The target is an RNA-binding protein from Eubacteriales, and the sequence used here may be only one domain of it: MASVQPYEIVLSLAGHDKGNLFCVIGAEGDFLLLADGKERKLDAPKRKRMKHVRGVGTSAHPAIARLQRGEPVTDRALRQALAAFRVSDPDRRRQSSCRKKI
The starting binder is a nanobody of 119 residues, numbered sequentially along the chain: QVQLQESGGGLVQAGGSLRLSCAASGTPIRWIAMGWYRQAPGKQREWVAGISYRGNPYYADFVKGRFTISRDNAKNTVFLQMNSLKPEDTAVYYCNRGGAWDPNSKGPWGKGTQVTVSS

Predicted structure:
């Protein structure tokens, strides 16, 4: 069962890119099309099976919003969005569903 | 491997209308945002309109309500209805998924469809 949404941020669970973050920019059958603006650029995304990734959240970064609108986005802007996402505490998002925000 | 085929262009007088189509093959478009772009001679390719995977439309400021983007996921096709056309709309129109598109990108771009608006 695929729980990953378009333009969600995912974590690679397998292969030599294990631990890397990507943005979902498409899907083909059981495969996702993934880009990080560095190793896998927007015009040459990686195909990876859905079972080999885990959704780790959505990003409000302007670059992701532009992707969702069908606007042009540079690989640099995507790298900046993923860097900003990684700096935000993923454990805080999971823990925030169980914690009050002060 | 996605292939894109634009159609519906032509010669039209100022104030006229055209409806462009973009048939995609090789990849379902229902999961991705799509966009229309245009390129006039001597200019860089520029974004015209986008449509989210949920069907929400977005437009460049110069469109000013004259164009309408839509999608038909069952036909794997995106449309651009262009009304009140002006001579400055003259360009080759391309569709593609949203993302990084520099002038030197080799693909995936279709051949485009020429729109020529005479005064």
């Amino acid at each position: 069962m695929a729980s990953v949404q378009p333009y969600e941020i995912v974590l690679s669970l397998a292969g030599h890119d294990k631990g890397n973050l990507f943005c979902v920019i498409g899907a083909e059958g059981d495969f996702l099309l993934l880009a990080d603006g560095k190793e896998r650029k927007l015009d040459a995304p990686k195909r990876k099976r859905m079972k080999h990734v885990r959704g780790v959240g959505t990003s409000a970064h302007p670059a992701i919003a532009r992707l969702q609108r069908g606007e042009p986005v540079t690989d640099r802007a995507l790298r900046q969005a993923l860097a900003a996402f990684r700096v935000s505490d993923p454990d805080r998002r999971r823990q925030s569903s169980c914690r009050k925000k002060i | 491997q996605v292939q894109l085929q634009e159609s519906g262009g032509g010669l039209v007088q100022a104030g006229g209308s055209l409806r462009l189509s973009c048939a995609a093959s090789g990849t379902p478009i229902r999961w991705i945002a799509m966009g229309w772009y245009r390129q006039a001679p001597g200019k860089q390719r520029e974004w015209v309109a986008g449509i989210s995977y949920r069907g929400n439309p977005y437009y460049a400021d110069f469109v000013k309500g004259r164009f309408t983007i839509s999608r038909d996921n069952a036909k794997n096709t995106v449309f651009l209805q262009m009304n009140s056309l002006k001579p400055e709309d003259t360009a080759v129109y391309y569709c593609n998924r949203g993302g990084a598109w520099d002038p030197n990108s080799k693909g995936p771009w279709g051949k485009g469809t020429q729109v020529t608006v005479s005064s």

The binding site combines a greasy patch with a more polar rim. On the target, Pro6, Tyr7, Val24, Ile25, Ala27 and Leu33 offer mostly nonpolar surface, with Glu28 at its edge. Nearby lie Arg69, Gly70, Glu71 and Pro72, then a loop containing Leu42 and Asp43. In the starting design, the binder's Trp31, in CDR1, packed on Pro6 and Ala27, while the backbone of its Ala33 hydrogen-bonded to Tyr7. Framework Trp47 packed on Gly70, Glu71 and Pro72, and its side chain hydrogen-bonded to the backbone of Gly70. From CDR2, Tyr53 met Pro6 and Tyr58 met Arg69. In CDR3, Gly99 paired backbone to backbone with Glu71 and Val73, Ala100 packed on Leu42 and Thr74, and Trp101 lay against Pro72.

Nobody has measured binding here: every structure and every effect described below was computed by a structure prediction model.

The first variant combined Gly50Gln in CDR2 with Ala100Tyr in CDR3. It is expected to be a much weaker binder, so the starting design remained the running best. Gly50 had only grazed Arg69 and Gly70, whereas Ala100 had packed on Leu42 and Thr74 and shared a backbone hydrogen bond with Val73. The model could place neither new side chain reliably. Both are much larger than what they replaced, so crowding is a plausible reason, though the pair can't be separated.

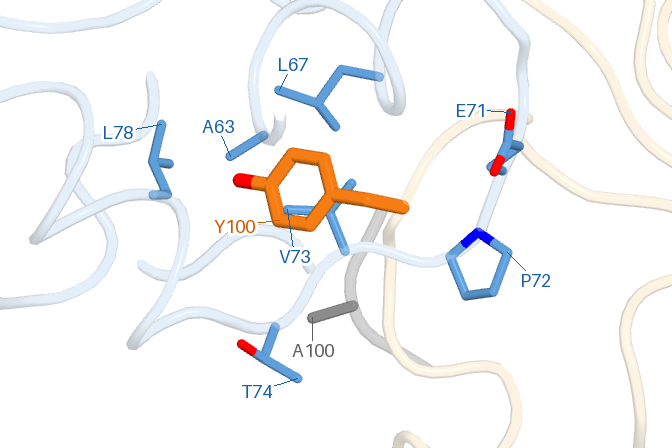
The Ala100Tyr edit laid onto the earlier pose, with the old side chain gray, the new one orange and target residues including Glu71, Pro72, Val73 and Thr74 blue. Here and below, any dashes link polar atoms that lie close in one sampled model; the text goes by what most predictions agree on, which may be fewer bonds.

Next came two CDR3 edits, Trp101Ile and Asn104Asp. Predicted binding was stronger, and this variant became the running best. The contacts don't explain why. Trp101 had packed on the target's Pro72, while Ile101 only brushed Leu42, Asp43 and Pro72. Residue 104 had no steady contact before or after. Gly99 even lost its hydrogen bond with Val73, and Ala100 its packing on Leu42.

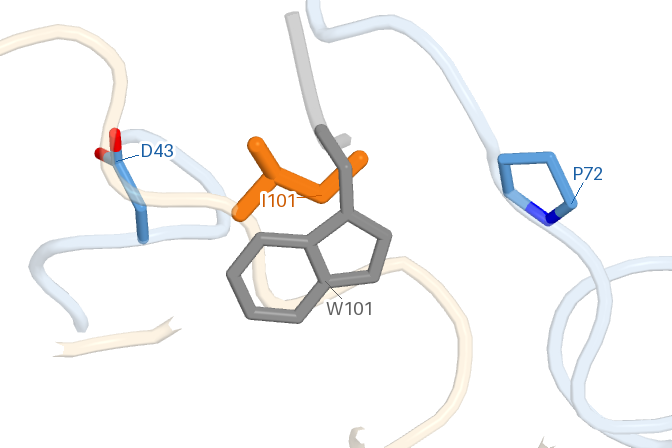
Trp101Ile beside the target's Asp43 and Pro72.

Tyr58Lys in CDR2 was then paired with Gly99Ile in CDR3. The modelled interaction became far weaker, and the running best stood. Tyr58 had packed on the target's Arg69; Lys58 packed on Glu71 instead, a reasonable match of opposite charges. Gly99, however, gave up its backbone hydrogen bond with Glu71, and Ile99 made only light contacts. The added bulk at 99 may have cost more than the new backbone bonds from Ile51 to Arg69 and from Ala100 to Val73 returned.

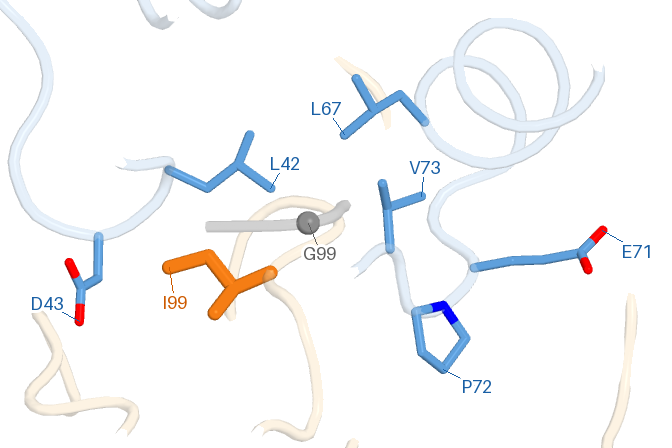
Gly99Ile near the target's Leu42, Asp43, Glu71, Pro72 and Val73.

Another variant carried Thr27Ile in CDR1 with Gly98Ile and Pro103Gly in CDR3. It is expected to be a weaker binder than the running best, which was kept. The side chain of Thr27 had hydrogen-bonded to the target's Glu28; Ile27 merely skimmed Leu33. A nonpolar side chain can't replace that polar contact, which may be part of the loss. Ile98 packed on Gly70 and Ile101 gained Pro72, but Gly99 lost its bond with Glu71. Residue 103 touched nothing steadily in either design.

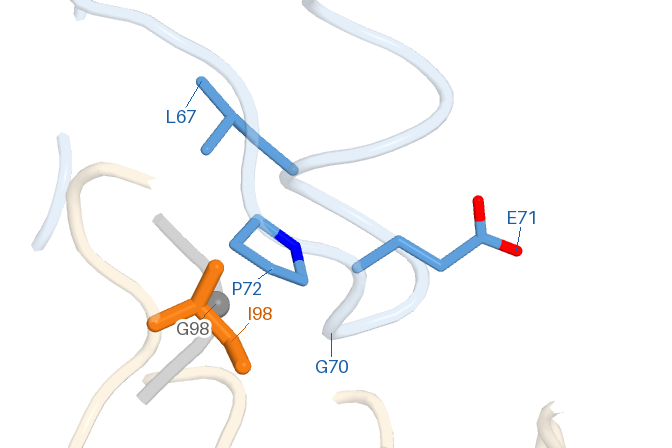
Gly98Ile with the target's Leu67, Gly70, Glu71 and Pro72.

Trp31Arg in CDR1 and Arg97Lys in CDR3 were tried together. Predicted binding fell sharply, leaving the running best in place. Trp31 had been packing on Gln5, Pro6, Val24, Gly26, Ala27 and Leu32 of the target, the broadest contact in the design. Arg97 had only light contacts with Ile25, Leu42 and Pro45. Neither replacement settled into a dependable position. A charged arginine is a poor substitute for a large aromatic ring on so nonpolar a surface, which probably contributed.

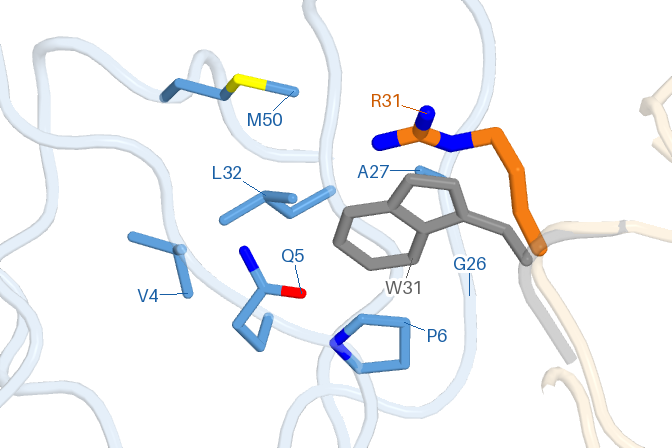
Trp31Arg among the target's Pro6, Gly26, Ala27 and Leu32.

Ile32Leu in CDR1 and Gly98Arg in CDR3 formed the next pair. The variant is expected to be a much weaker binder, and it was not carried forward. Leu32 kept the same light contacts as Ile32, with the target's Tyr7, Ile25 and Gly26. Position 98 changed more: glycine had lightly touched Leu67, Gly70 and Glu71, while Arg98 found no steady partner. Its size and charge may not suit that spot, although this variant alone can't prove it.

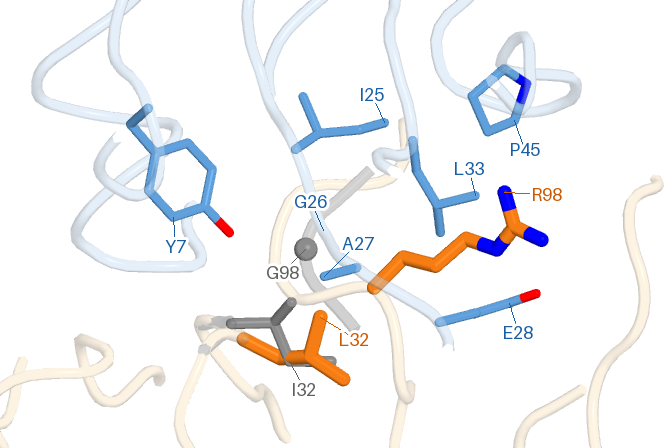
Gly98Arg and Ile32Leu, with the old binder laid onto the new pose and target residues including Tyr7, Ile25 and Gly26.

Three edits followed: Thr27Leu in CDR1, Tyr58Phe in CDR2 and Arg97Leu in CDR3. The modelled interaction was much weaker, so the running best was unchanged. Leu27 packed on the target's Leu33, but the hydrogen bond to Glu28 was gone. Phe58 still packed on Arg69, while Leu97 lost the light contacts arginine had made. Trp31 also lost Gln5. The shared theme is polar groups replaced by nonpolar ones, a possible reason that can't be assigned to any one edit.

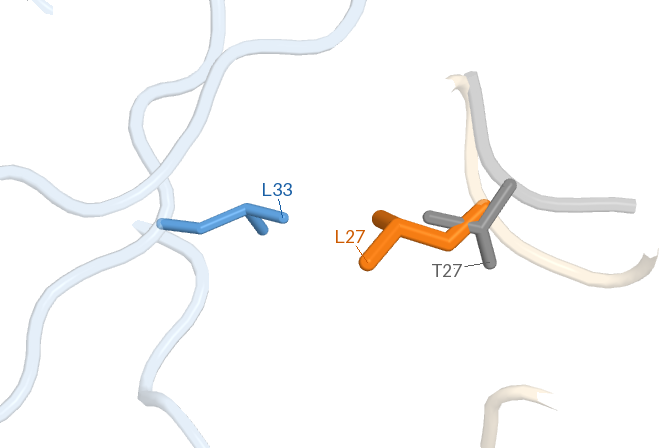
Thr27Leu facing the target's Leu33, with the old binder laid onto the new pose.

CDR2 then took two edits at once, Tyr53Ser and Tyr58Glu. Predicted binding was far weaker, and the earlier design was retained. Ser53 lost the packing that Tyr53 had made on the target's Pro6, as might be expected of a small polar side chain. Glu58 still packed on Arg69, an opposite charge, but also sat close to the like-charged Glu71. Pro108 gained a contact with Asp43, while Trp31 lost Leu32.

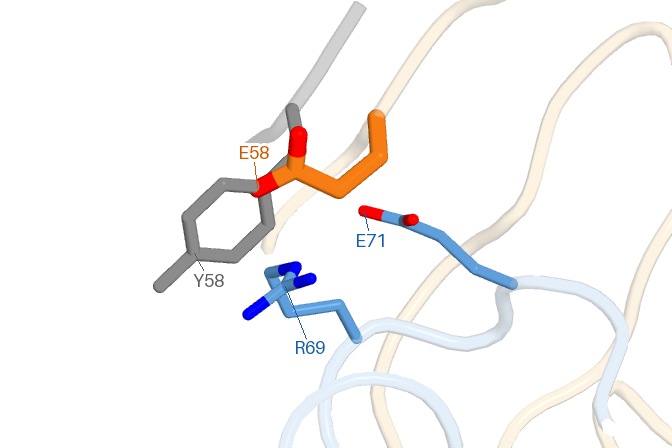
Tyr58Glu between the target's Arg69 and Glu71.

In CDR1, Ile29Pro was combined with Ile32Leu. This variant is expected to be a stronger binder, and it became the running best. Ile29 had made no steady contact; Pro29 packed on the target's Glu28 and Leu33. Neighboring Arg30 now packed on Ala27, paired with it backbone to backbone, and sent a side-chain hydrogen bond to the backbone of Gly29. Those gains plausibly outweighed the loss of Thr27's bond to Glu28. Leu32 again kept isoleucine's light contacts.

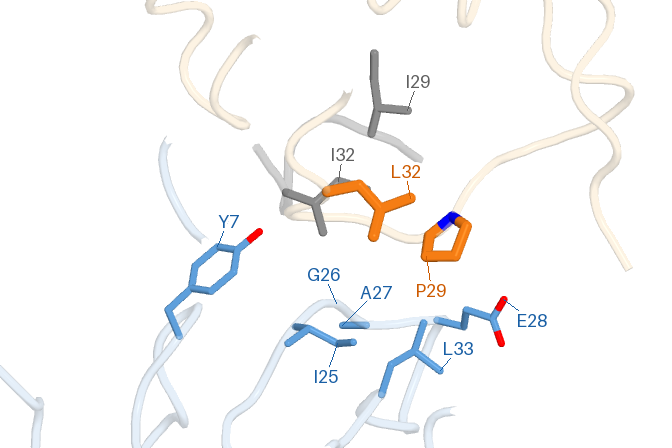
Ile32Leu and Ile29Pro near the target's Tyr7, Ile25, Ala27, Glu28 and Leu33.

Pro29Ile and Ile101Trp came next, each restoring a residue of the starting design. The modelled interaction was weaker, and the running best held. Trp101 did regain its packing on the target's Pro72, but Ile29 had no steady contact, and all of Arg30's contacts with Ala27 and Gly29 vanished. That loss is the likeliest reason. New packing by Thr27 on Glu28 and by Ala33 on Tyr7 did not make up for it.

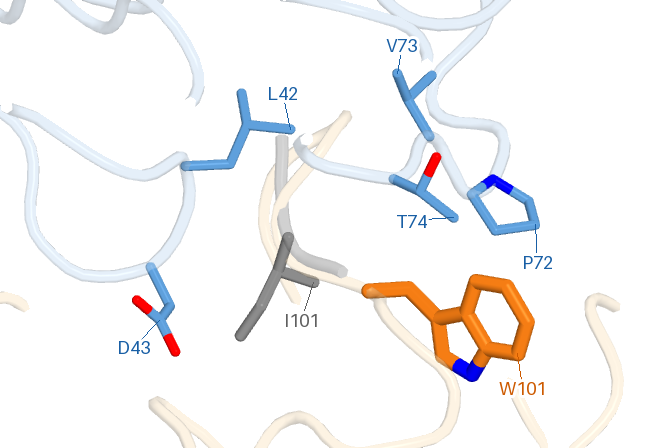
Ile101Trp with the target's Leu42, Asp43, Pro72, Val73 and Thr74.

One variant spread its edits over all three loops: Leu32Met, Gly50Trp and Gly107Tyr. It is predicted to bind much more weakly, so nothing was carried forward. All three original residues had touched the target only lightly, Leu32 at Tyr7, Ile25 and Gly26, Gly50 at Arg69 and Gly70, and Gly107 at Asp43. None of the replacements could be positioned reliably. Two glycines had become large aromatics, so lack of room is a fair suspicion.

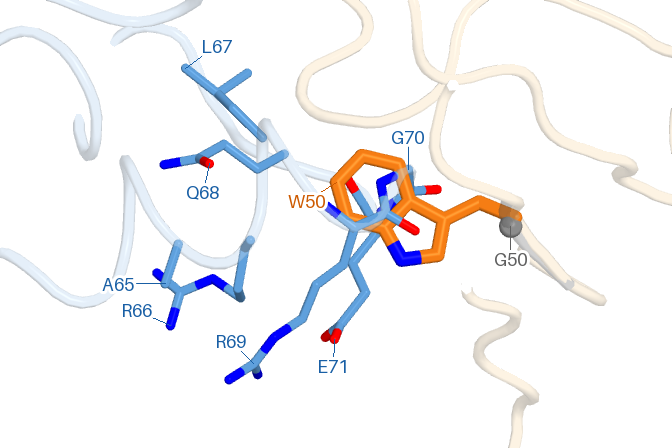
Gly50Trp laid onto the earlier pose near the target's Leu67, Arg69, Gly70 and Glu71.

Arg30Tyr in CDR1 was joined by Gly98Glu and Ile101Leu in CDR3. Predicted binding dropped by a wide margin, and the running best remained. Tyr30 kept arginine's contacts with the target's Ala27 but lost the side-chain bond to the backbone of Gly29. Glu98 packed on Gly70 and Leu101 on Pro72. Leu32 gained Pro6, Tyr7 and Val24 just as Trp31 lost its contacts with those same three residues. Leucine is smaller than tryptophan, so that may have been a poor exchange.

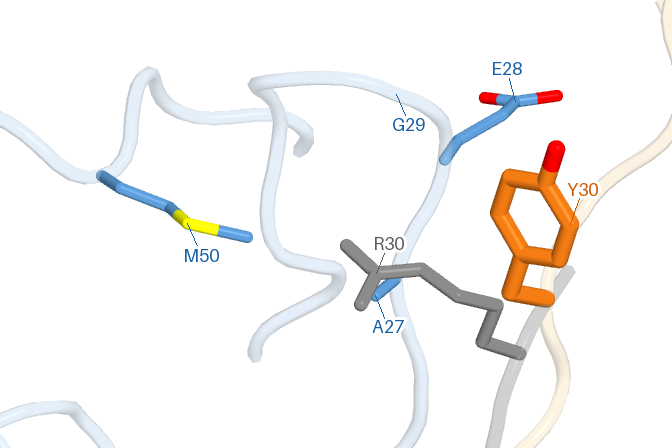
Arg30Tyr near the target's Ala27, Glu28 and Gly29.

Pro29Val was tested alongside Ile101Trp. The variant is expected to be a far weaker binder, and the running best stayed put. Val29, like Ile29 before it, made no steady contact, and Arg30 again lost Ala27 and Gly29. Trp101 packed on the target's Pro72, Ala33 on Tyr7, and the backbone of Gln1 bonded to Glu28. These additions apparently didn't compensate for the lost CDR1 contacts.

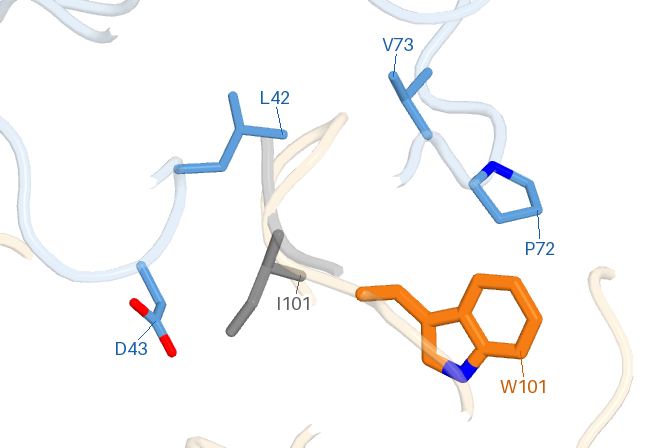
Ile101Trp beside the target's Leu42, Asp43, Pro72 and Val73.

Two CDR1 edits, Pro29Ile and Leu32Glu, were then made together. The modelled interaction became much weaker, with no change to the running best. Ile29 once more came with the loss of Arg30's contacts. Glu32 packed on the target's Gly26, and its side chain hydrogen-bonded to the backbone of Ala27, yet this didn't rescue the design. A negative charge beside largely nonpolar surface may have added to the penalty.

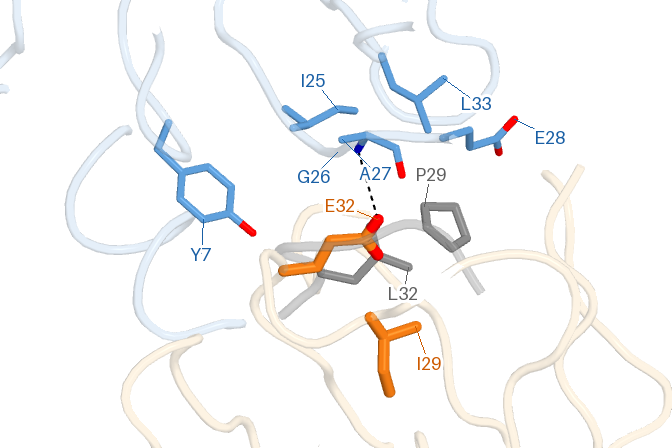
Leu32Glu and Pro29Ile near the target's Ile25, Gly26, Ala27, Glu28 and Leu33.

Pro28Ile in CDR1 was combined with Ala100Leu and Lys106Arg in CDR3. Predicted binding was stronger, and this variant became the running best. Ala100 had only grazed the target's Leu42 and Asp43; Leu100 packed on Asp43. The backbone of Arg106 hydrogen-bonded to Asp43, Arg97 packed there too, and Ile101 gained Thr74. Positive arginine near negative Asp43 is a sensible match. Ile28 had no steady contact, and Arg30 lost its bond to Gly29. The credit can't be divided among the edits.

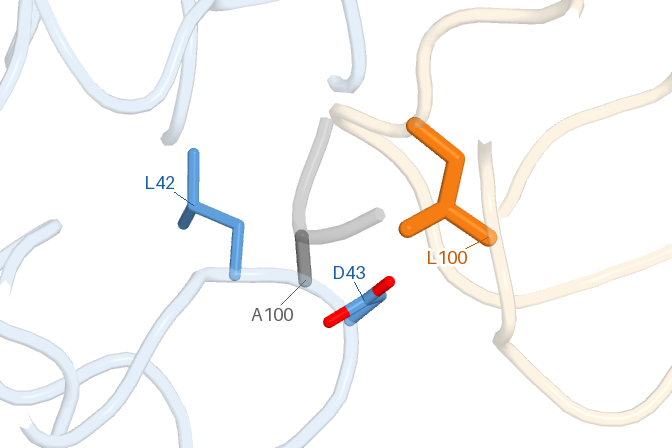
Ala100Leu near the target's Leu42 and Asp43, with the old binder laid onto the new pose.

Ala33Gly in CDR1 was grouped with Gly99Pro and Ile101Trp in CDR3. The variant is expected to be a much weaker binder, so the running best was kept. Ala33's backbone had bonded to the target's Tyr7, Gly99's to Gly70 and Val73, and Ile101 had packed on Pro72 and Thr74. No replacement was placed with confidence. Proline lacks the backbone hydrogen that other residues can offer, a possible problem at position 99.

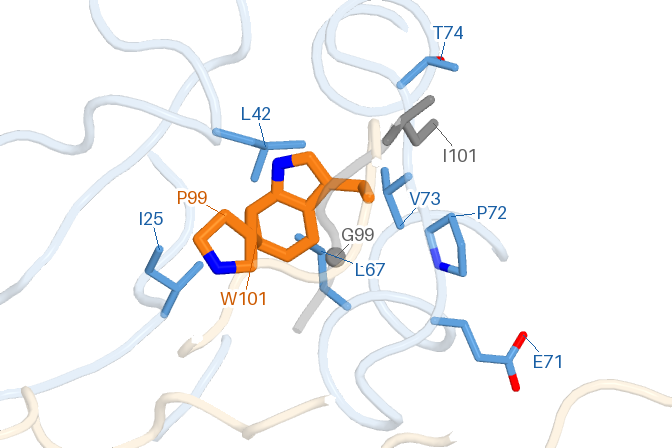
Ile101Trp and Gly99Pro laid onto the earlier pose near the target's Glu71, Pro72, Val73 and Thr74.

Trp31Asp in CDR1 was tried with Arg106His and Gly107His in CDR3. Predicted binding was far weaker, and the running best was not replaced. Trp31 had packed on the target's Pro6, Val24, Gly26 and Ala27, with a backbone bond to Tyr7. Arg106's backbone had bonded to Asp43, which Gly107 lightly touched. None of the new residues found a dependable position. Small, charged aspartate is badly suited to tryptophan's nonpolar patch, a likely part of the loss.

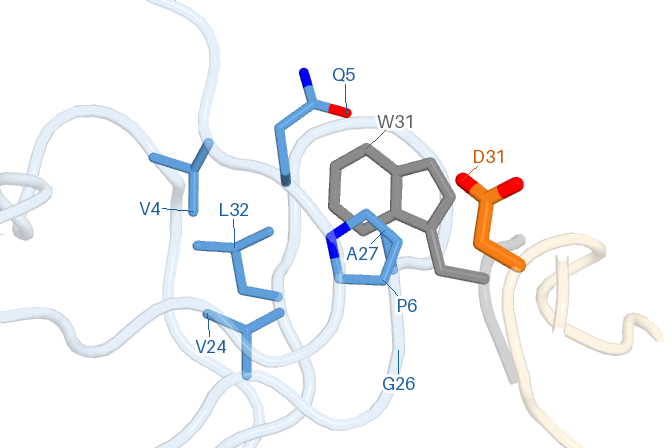
Trp31Asp among the target's Pro6, Val24, Gly26, Ala27 and Leu32.

The overall best is therefore the variant with Pro28Ile, Ala100Leu and Lys106Arg, built on the earlier gains. It is expected to be a much stronger binder than the starting design, and its interface is modelled with confidence: QVQLQESGGGLVQAGGSLRLSCAASGTIPRWLAMGWYRQAPGKQREWVAGISYRGNPYYADFVKGRFTISRDNAKNTVFLQMNSLKPEDTAVYYCNRGGLIDPDSRGPWGKGTQVTVSS

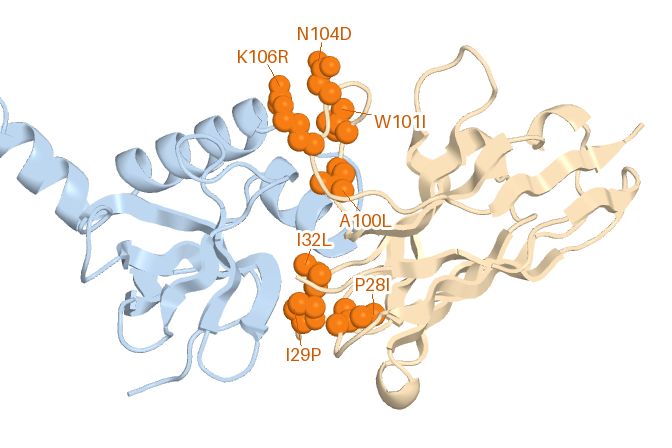
The whole final complex, with the target pale blue, the binder pale orange and the side chains that differ from the start shown as orange spheres.

What does this target want from a binder? The predictions favor a large aromatic at position 31, where tryptophan covers Pro6, Val24, Gly26 and Ala27; both charged replacements came with large losses. They also favor proline at 29. Whenever isoleucine or valine returned there, Arg30 lost its contacts with Ala27 and Gly29, and predicted binding fell, though always with another edit present. At 32, leucine fits the better designs, while methionine and glutamate appeared only in much weaker ones.

Tyrosine at 58, against Arg69, looks worth keeping, since lysine, phenylalanine and glutamate all came with large losses, as does tyrosine at 53 against Pro6. Glycines at 50, 98, 99 and 107 are best left small: every larger replacement arrived in a weaker variant, even if its partners share the blame. At 100, leucine is favored and tyrosine is not. Near Asp43, arginines at 97 and 106 suit the negative charge. Isoleucine at 101 belongs to every improved design, and tryptophan there never helped again despite packing on Pro72 in two variants. That is a useful caution: an extra contact is not necessarily a better predicted binder.